# Fitting a helical minibinder to a bacterial PIN domain

The largely helical site on this bacterial PIN domain protein mixes greasy side chains with charges and exposed backbone. A binder must cover the nonpolar surface without stranding polar groups away from water. All structures and binding effects here come from computation and await experimental testing.

Target: MQYVLDACALLAFLRGEEGADKIESLLLDNNNRCLAHAVNLCEVYFNLVREYGEPTARAAIQNFRDIGILTVDDMSEPFWQDAGNLKATIKRISLADCFGLVTARNFKSPFVTSDHHELEAVSQYFPEIEISFFR

Starting 93-residue binder: MSKKEIREAIRKFEKKFFKRARGLLEEVKESKDKEKAERVSKILLMRGKQFGDFFEAMAKEEDFDDEAKKLIKRMKRRVRRLKRKFRRIIRKL

Folding the sequences together gives this model.
């Protein structure tokens, strides 16, 4: 099964935060494929640079590739217009999460997140996008 | 964070990580599946190393005390031992 991970899921996994074992279990199952949009990976990267420095952040991003997390780097006009439409409809969602949500919709796969307040509105306006909360 | 809180965070992570690692090690031994053993090993060892690197980076910036630094070194040694355990198991599969 495919899963689209947002930045908070990736950071929780790296840091061992609450819910990290659920993300680990997704990654350990060879029948699963985990995806992340490049914009969400950018968010992981700058958080790690701020906290641990650039060499450590680069290593963490490489580790994601090494364990099989696939980067989705679609920045086509239809793709970012879809992300923009989500952002216009639900003002509280970060732009980065809008890219993750369009990725999840396009792959017909759950968007894995912890942001209950922002993403509950997604189910109301876009019920075709499956949201999975890891914590 | 206080120095006590930093030490507690390192200990809490170490306890949780190695408890999880022991469980996965037993699953790998029981399954006798080389591909599963390699995937579990790769992910666990990557997590263990990454946490060591995170704590070391913080120690350079946060003026960790000597006890916290010793805990980080101990944790990194235990991750290296775990790597050897997985290596031995995988060779036999």

Binder residues are identified by position, while names such as L28 always belong to the target. Each variant is built on and compared with the template, the best design so far.

## 1. Positions 24, 39 and 54

The swaps are L to P at position 24 (resting on L28), R to M at position 39 (hydrogen-bonded to N30 and L27's backbone) and F to Y at position 54 (against L14, L48, Y52 and T56). Is predicted binding better or worse?

Result: Far worse. No reliable bound arrangement emerges. Proline may disrupt the first helix, and methionine cannot reproduce arginine's hydrogen bonds.

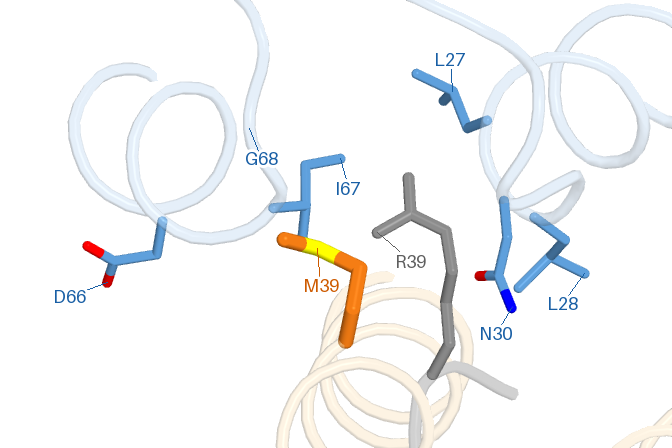
R to M at position 39 near L27, L28 and N30, with the old side chain gray, the new orange and target residues blue. Dashes in these pictures mark polar contacts in a single prediction; the discussion ignores those that don't recur across predictions.

## 2. Positions 47 and 50

R to L at position 47 replaces salt bridges to D21 and E24; Q to F at position 50 replaces a hydrogen bond to N63. Does this hurt or help modelled binding?

Result: It hurts greatly. The model cannot place the binder confidently, leaving the cause unclear.

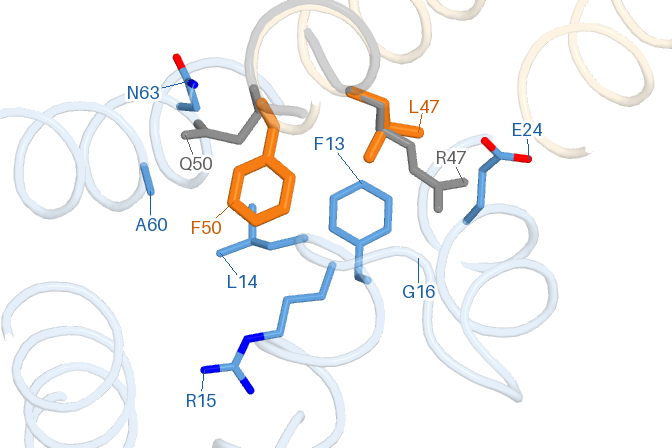
R to L at position 47 and Q to F at position 50, overlaid on the earlier pose near F13, E24 and N63.

## 3. Positions 35, 42 and 54

This variant has E to L at position 35 (grazing N30), K to E at position 42 (bonded to D66's backbone) and F to W at position 54 (between L14 and Y52). Does it retain less predicted affinity?

Result: Yes, less. Tryptophan adds contact with R15, but position 42 loses its hydrogen bond, and acidic D66 may repel the glutamate.

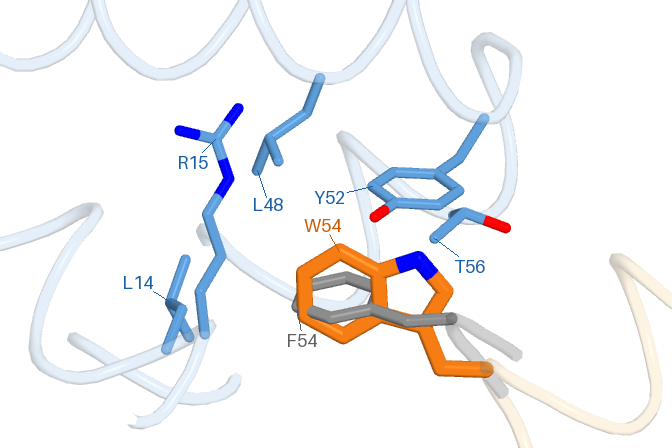
F to W at position 54 among L14, R15 and Y52.

## 4. Positions 7, 17 and 47

R to K at position 7 and F to Y at position 17 alter residues without lasting target contact; R to K at position 47 alters the partner of D21 and E24. Is the set computed to be affinity-enhancing, affinity-reducing or affinity-neutral?

Result: Affinity-neutral, approximately. Lysine 47 keeps only the E24 salt bridge, suggesting that arginine's other contacts are dispensable.

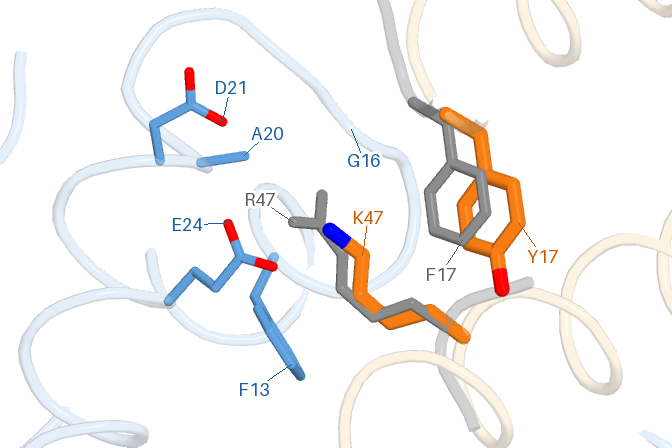
R to K at position 47 and F to Y at position 17, near D21 and E24.

## 5. Positions 13, 54 and 61

F to R at position 13 and E to R at position 61, both previously unengaged, accompany F to M at position 54 (between L14 and Y52). Which way, if any, does predicted binding move?

Result: Sharply upward, making this the template. Arginine 13 bonds to R15's backbone, arginine 61 bonds to R50's backbone and leans on Y52, and methionine touches R15 and Y52. The arginines plausibly anchor both helices, though no swap is isolated.

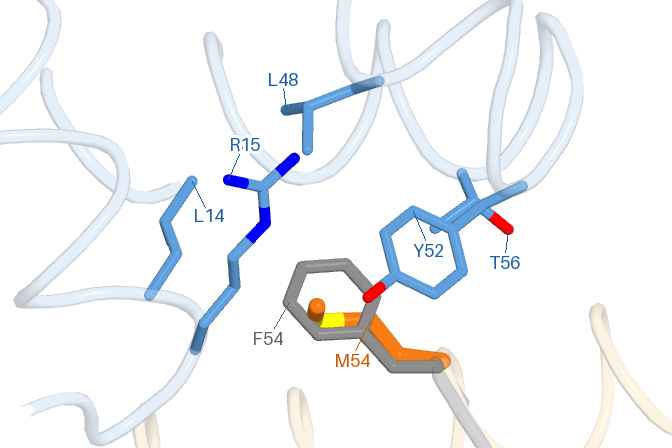
F to M at position 54 near R15 and Y52.

## 6. Positions 40 and 49

With V to I at position 40 (on L28) and K to R at position 49 (unengaged), is predicted binding better or worse?

Result: Neither; it looks about equal, and the template stays. Isoleucine still covers L28 and arginine merely brushes N63, so these conservative swaps seem to add little.

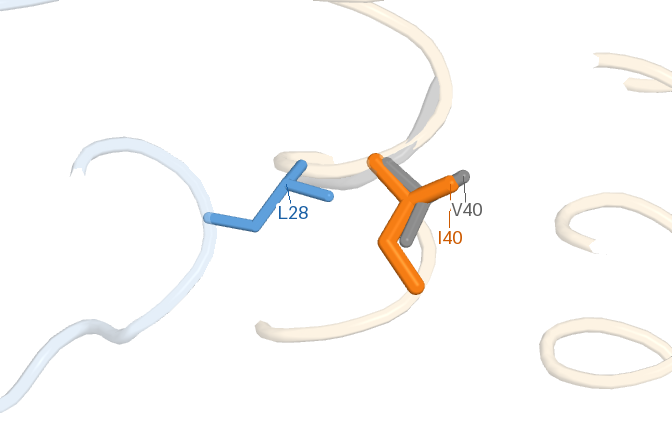
V to I at position 40 beside L28.

## 7. Positions 24, 47 and 53

Do L to V at position 24 (on L28), R to H at position 47 (paired with D21 and E24) and D to E at position 53 (grazing T56) hurt or help modelled binding?

Result: They hurt greatly. Histidine contacts F13 without salt bridges, and glutamate only skims T56 and A59. The shorter valine loses L28, a plausible source of the damage.

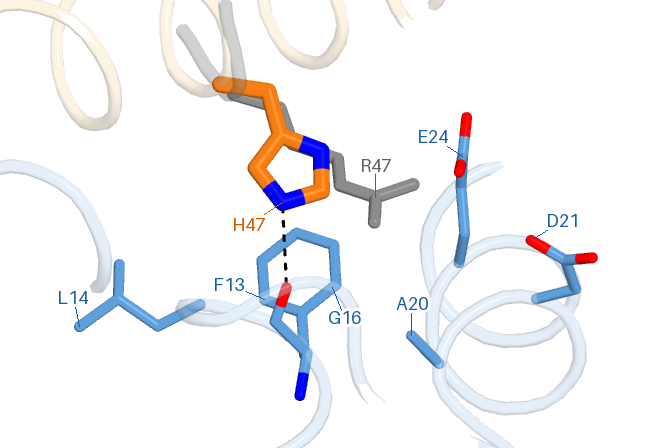
R to H at position 47 near F13, D21 and E24.

## 8. Positions 43 and 57

This variant has I to L at position 43 (against L27, L28 and I67) and A to Q at position 57 (on Y52). Does it retain less predicted affinity?

Result: Yes, less. Glutamine keeps Y52, while leucine trades I67 for F13 and E24. Arginine 39 loses its N30 hydrogen bond, perhaps reflecting shifted packing.

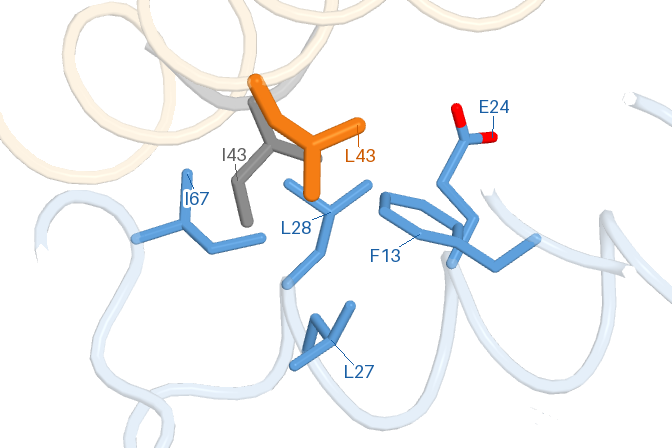
I to L at position 43 among F13, L27, L28 and I67.

## 9. Positions 13, 39 and 46

Consider R to E at position 13 (bonded to R15's backbone), R to Y at position 39 (bonded to L27, L28 and N30) and M to I at position 46 (against F13, N63 and I67). How would you categorise the computed affinity change?

Result: Strongly affinity-reducing. Isoleucine loses F13, tyrosine keeps only the L27 bond, and glutamate cannot donate to a backbone carbonyl. Lost hydrogen bonds probably contribute.

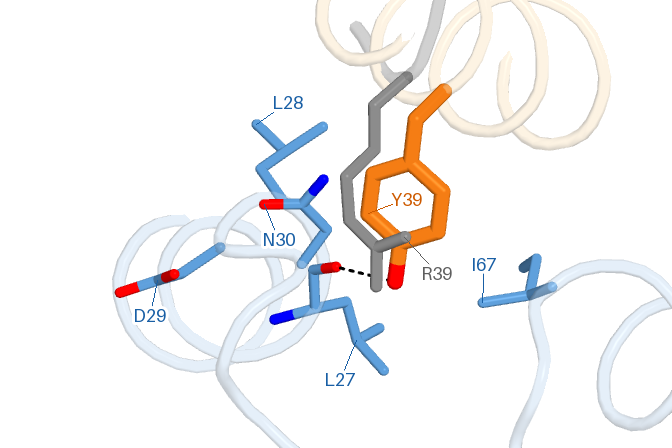
R to Y at position 39 near L27, L28 and N30.

## 10. Positions 54 and 58

Which way, if any, do M to I at position 54 (on R15 and Y52) and M to E at position 58 (on Y52) move predicted binding?

Result: Downward. Both still touch Y52 and isoleucine adds L14, but arginine 61 slips off Y52. A carboxylate may suit this aromatic surface poorly.

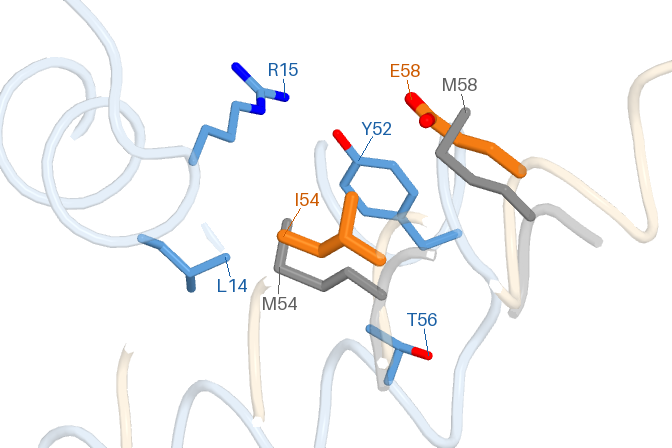
M to I at position 54 and M to E at position 58, near L14 and Y52.

## 11. Positions 39, 47 and 61

The swaps are R to W at position 39 (bonded to L27, L28 and N30), R to T at position 47 (paired with D21 and E24) and R to S at position 61 (on R50 and Y52). Is predicted binding better or worse?

Result: Worse. Tryptophan reaches I67 but drops the L28 and N30 bonds. Threonine hardly meets F13 and serine disengages, both probably too short.

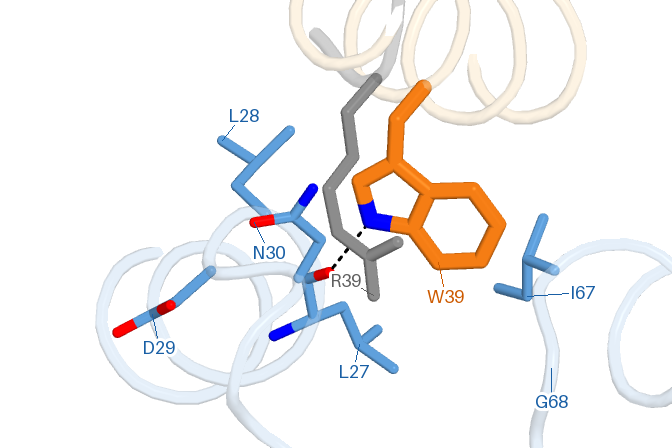
R to W at position 39 near L28, N30 and I67.

## 12. Positions 13, 39 and 46

Do R to L at position 13 (bonded to R15's backbone), R to Q at position 39 (against L28 and N30) and M to L at position 46 (against F13, N63 and I67) hurt or help modelled binding?

Result: They hurt. Position 13 loses its bond, glutamine misses N30, and position 46 keeps only I67. Reduced reach may matter.

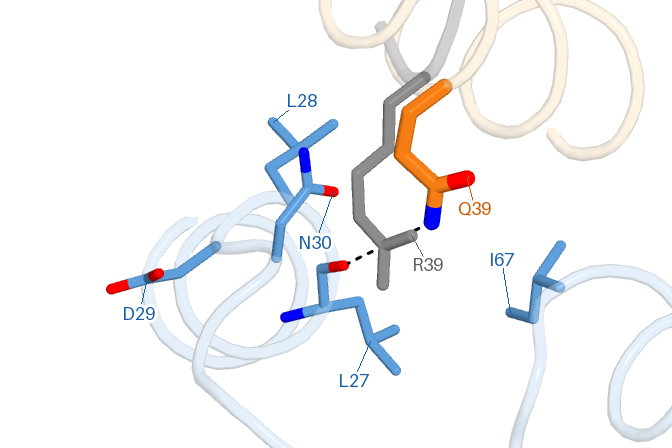
R to Q at position 39 near L27, L28 and N30.

## 13. Positions 39, 57 and 61

This variant has R to N at position 39 (bonded to L27, L28 and N30), A to R at position 57 (on Y52) and R to F at position 61 (on R50 and Y52). Does it retain less predicted affinity?

Result: Yes, far less. Asparagine holds only N30 and phenylalanine disengages. Arginine 57's new bond to Y52's backbone apparently cannot compensate.

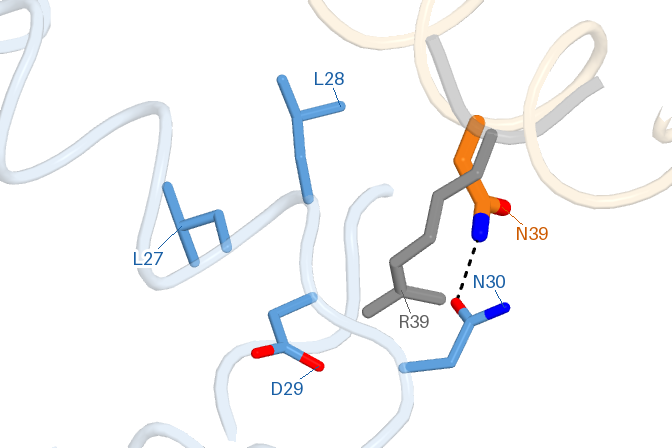
R to N at position 39 near L28 and N30.

## 14. Positions 40 and 58

Categorise the computed effect on affinity of V to Q at position 40 (on L28) with M to E at position 58 (on Y52).

Result: Strongly affinity-reducing. Glutamine scarcely reaches L28, which leucine 24 also loses, and glutamate sits near E51. Poorer nonpolar packing and charge repulsion are likely causes.

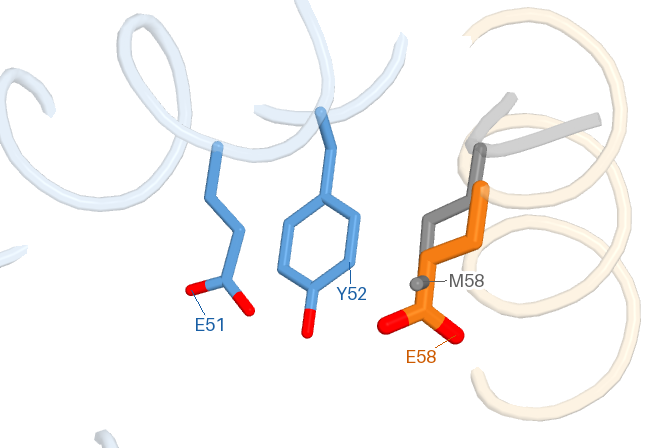
M to E at position 58 near E51 and Y52.

## 15. Positions 20 and 24

Which way, if any, do R to Q at position 20 (salt-bridged to D21 and E24) and L to M at position 24 (on L28) move predicted binding?

Result: Sharply downward. Glutamine offers E24 only a neutral hydrogen bond, and methionine leaves L28 for E24. Either change could loosen the first helix's grip.

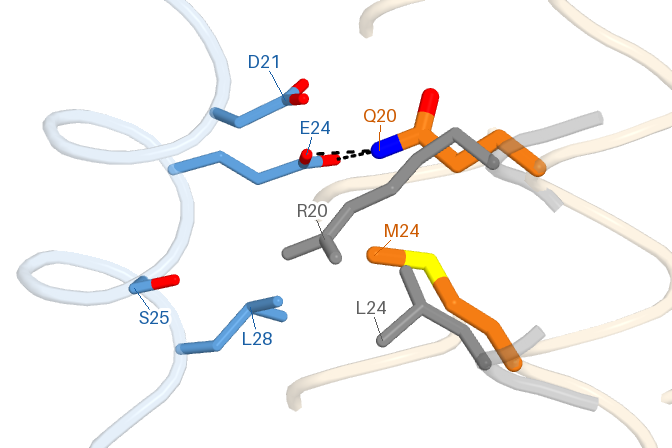
R to Q at position 20 and L to M at position 24, near D21, E24 and L28.

## 16. Positions 54 and 61

With M to I at position 54 (on R15 and Y52) and R to E at position 61 (on R50 and Y52), is predicted binding better or worse?

Result: Worse. Isoleucine trades R15 for L14, glutamate disengages, and glutamine 50 loses A60 and N63. Removing the donor to R50's backbone probably contributes.

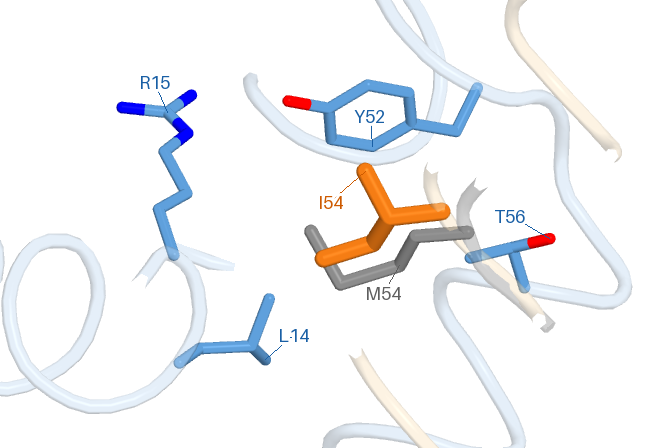
M to I at position 54 near L14, R15 and Y52.

## 17. Positions 43, 47 and 50

Do I to V at position 43 (against L27, L28 and I67), R to K at position 47 (paired with D21 and E24) and Q to M at position 50 (bonded to N63) hurt or help modelled binding?

Result: Neither, and the template stays. Valine keeps L28 and I67, lysine keeps E24, and methionine lies against A59 and A60. The N63 bond appears replaceable.

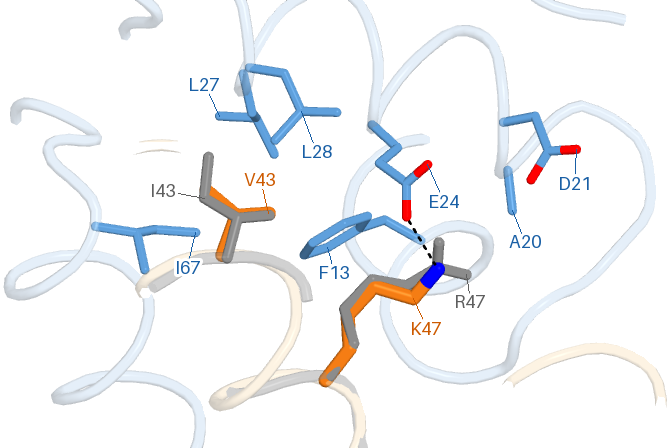
I to V at position 43 and R to K at position 47, near F13, E24 and L28.

## 18. Positions 47 and 51

This variant has R to L at position 47 (on F13, paired with D21 and E24) and F to I at position 51 (on R15 and G16). Does it retain less predicted affinity?

Result: No, it holds more and becomes the template. Leucine covers F13 and L14, while isoleucine just brushes L14. Arginine 13 gains a bond to L14's backbone and lysine 16 meets G16, perhaps because the smaller residues make room. Variant 2 shares this leucine, so its setback may reflect phenylalanine 50 or the earlier template.

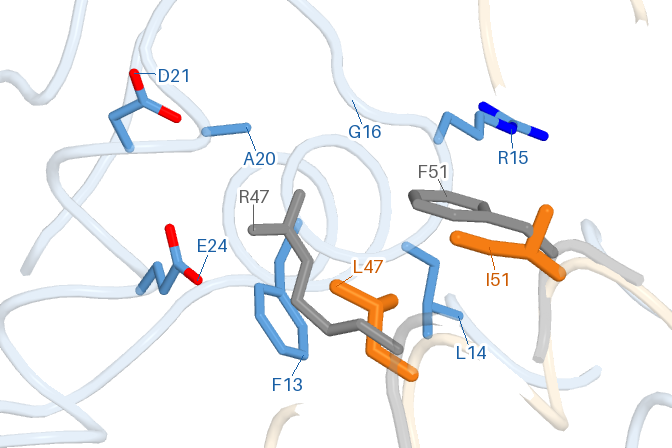
R to L at position 47 and F to I at position 51, near F13, L14 and G16.

## 19. Positions 13, 20 and 61

Consider R to Q at position 13 (bonded to the L14 and R15 backbone), R to K at position 20 (salt-bridged to E24) and R to Y at position 61 (on R50 and Y52). How would you categorise the computed affinity change?

Result: Strongly affinity-reducing. Glutamine keeps only the R15 bond, lysine loses the salt bridge, and tyrosine disengages. Arginine's long reach and multiple donors seem hard to replace here.

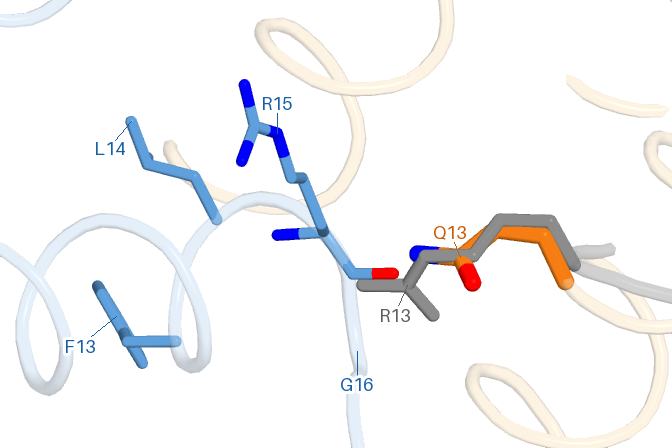
R to Q at position 13 near L14 and R15.

## What this target wants

Variant 18 is the best design overall, carrying its own swaps and those of variant 5. It is predicted, in a confidently modelled complex, to bind far better than the start.

Final binder: MSKKEIREAIRKREKKFFKRARGLLEEVKESKDKEKAERVSKILLMLGKQIGDMFEAMAKREDFDDEAKKLIKRMKRRVRRLKRKFRRIIRKL

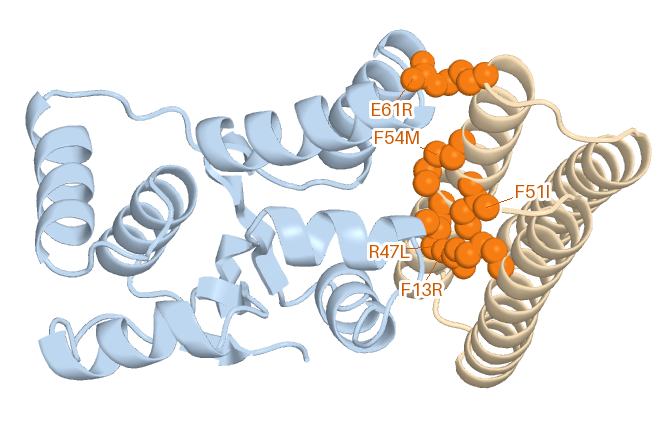
The final complex, with the target pale blue, the binder pale orange and side chains changed from the start as orange spheres.

The predictions favor arginines around a nonpolar center, although grouped swaps leave individual contributions uncertain. Arginines at positions 13, 39 and 61 bond to target backbone around R15, L27 and R50, and arginine 20 pairs with E24.

The center favors leucine 24 and valine or isoleucine at positions 40 and 43 against L28, methionine 46 against I67, and leucine 47 over F13 and L14, paired with isoleucine 51. Position 50 accepts glutamine or methionine. Y52 suits methionines 54 and 58 and a small alanine 57.

The models discourage replacing those arginines, uncovering L28, putting large aromatics at position 50 or 54, and placing acids at position 42 or 58, near D66 and E51.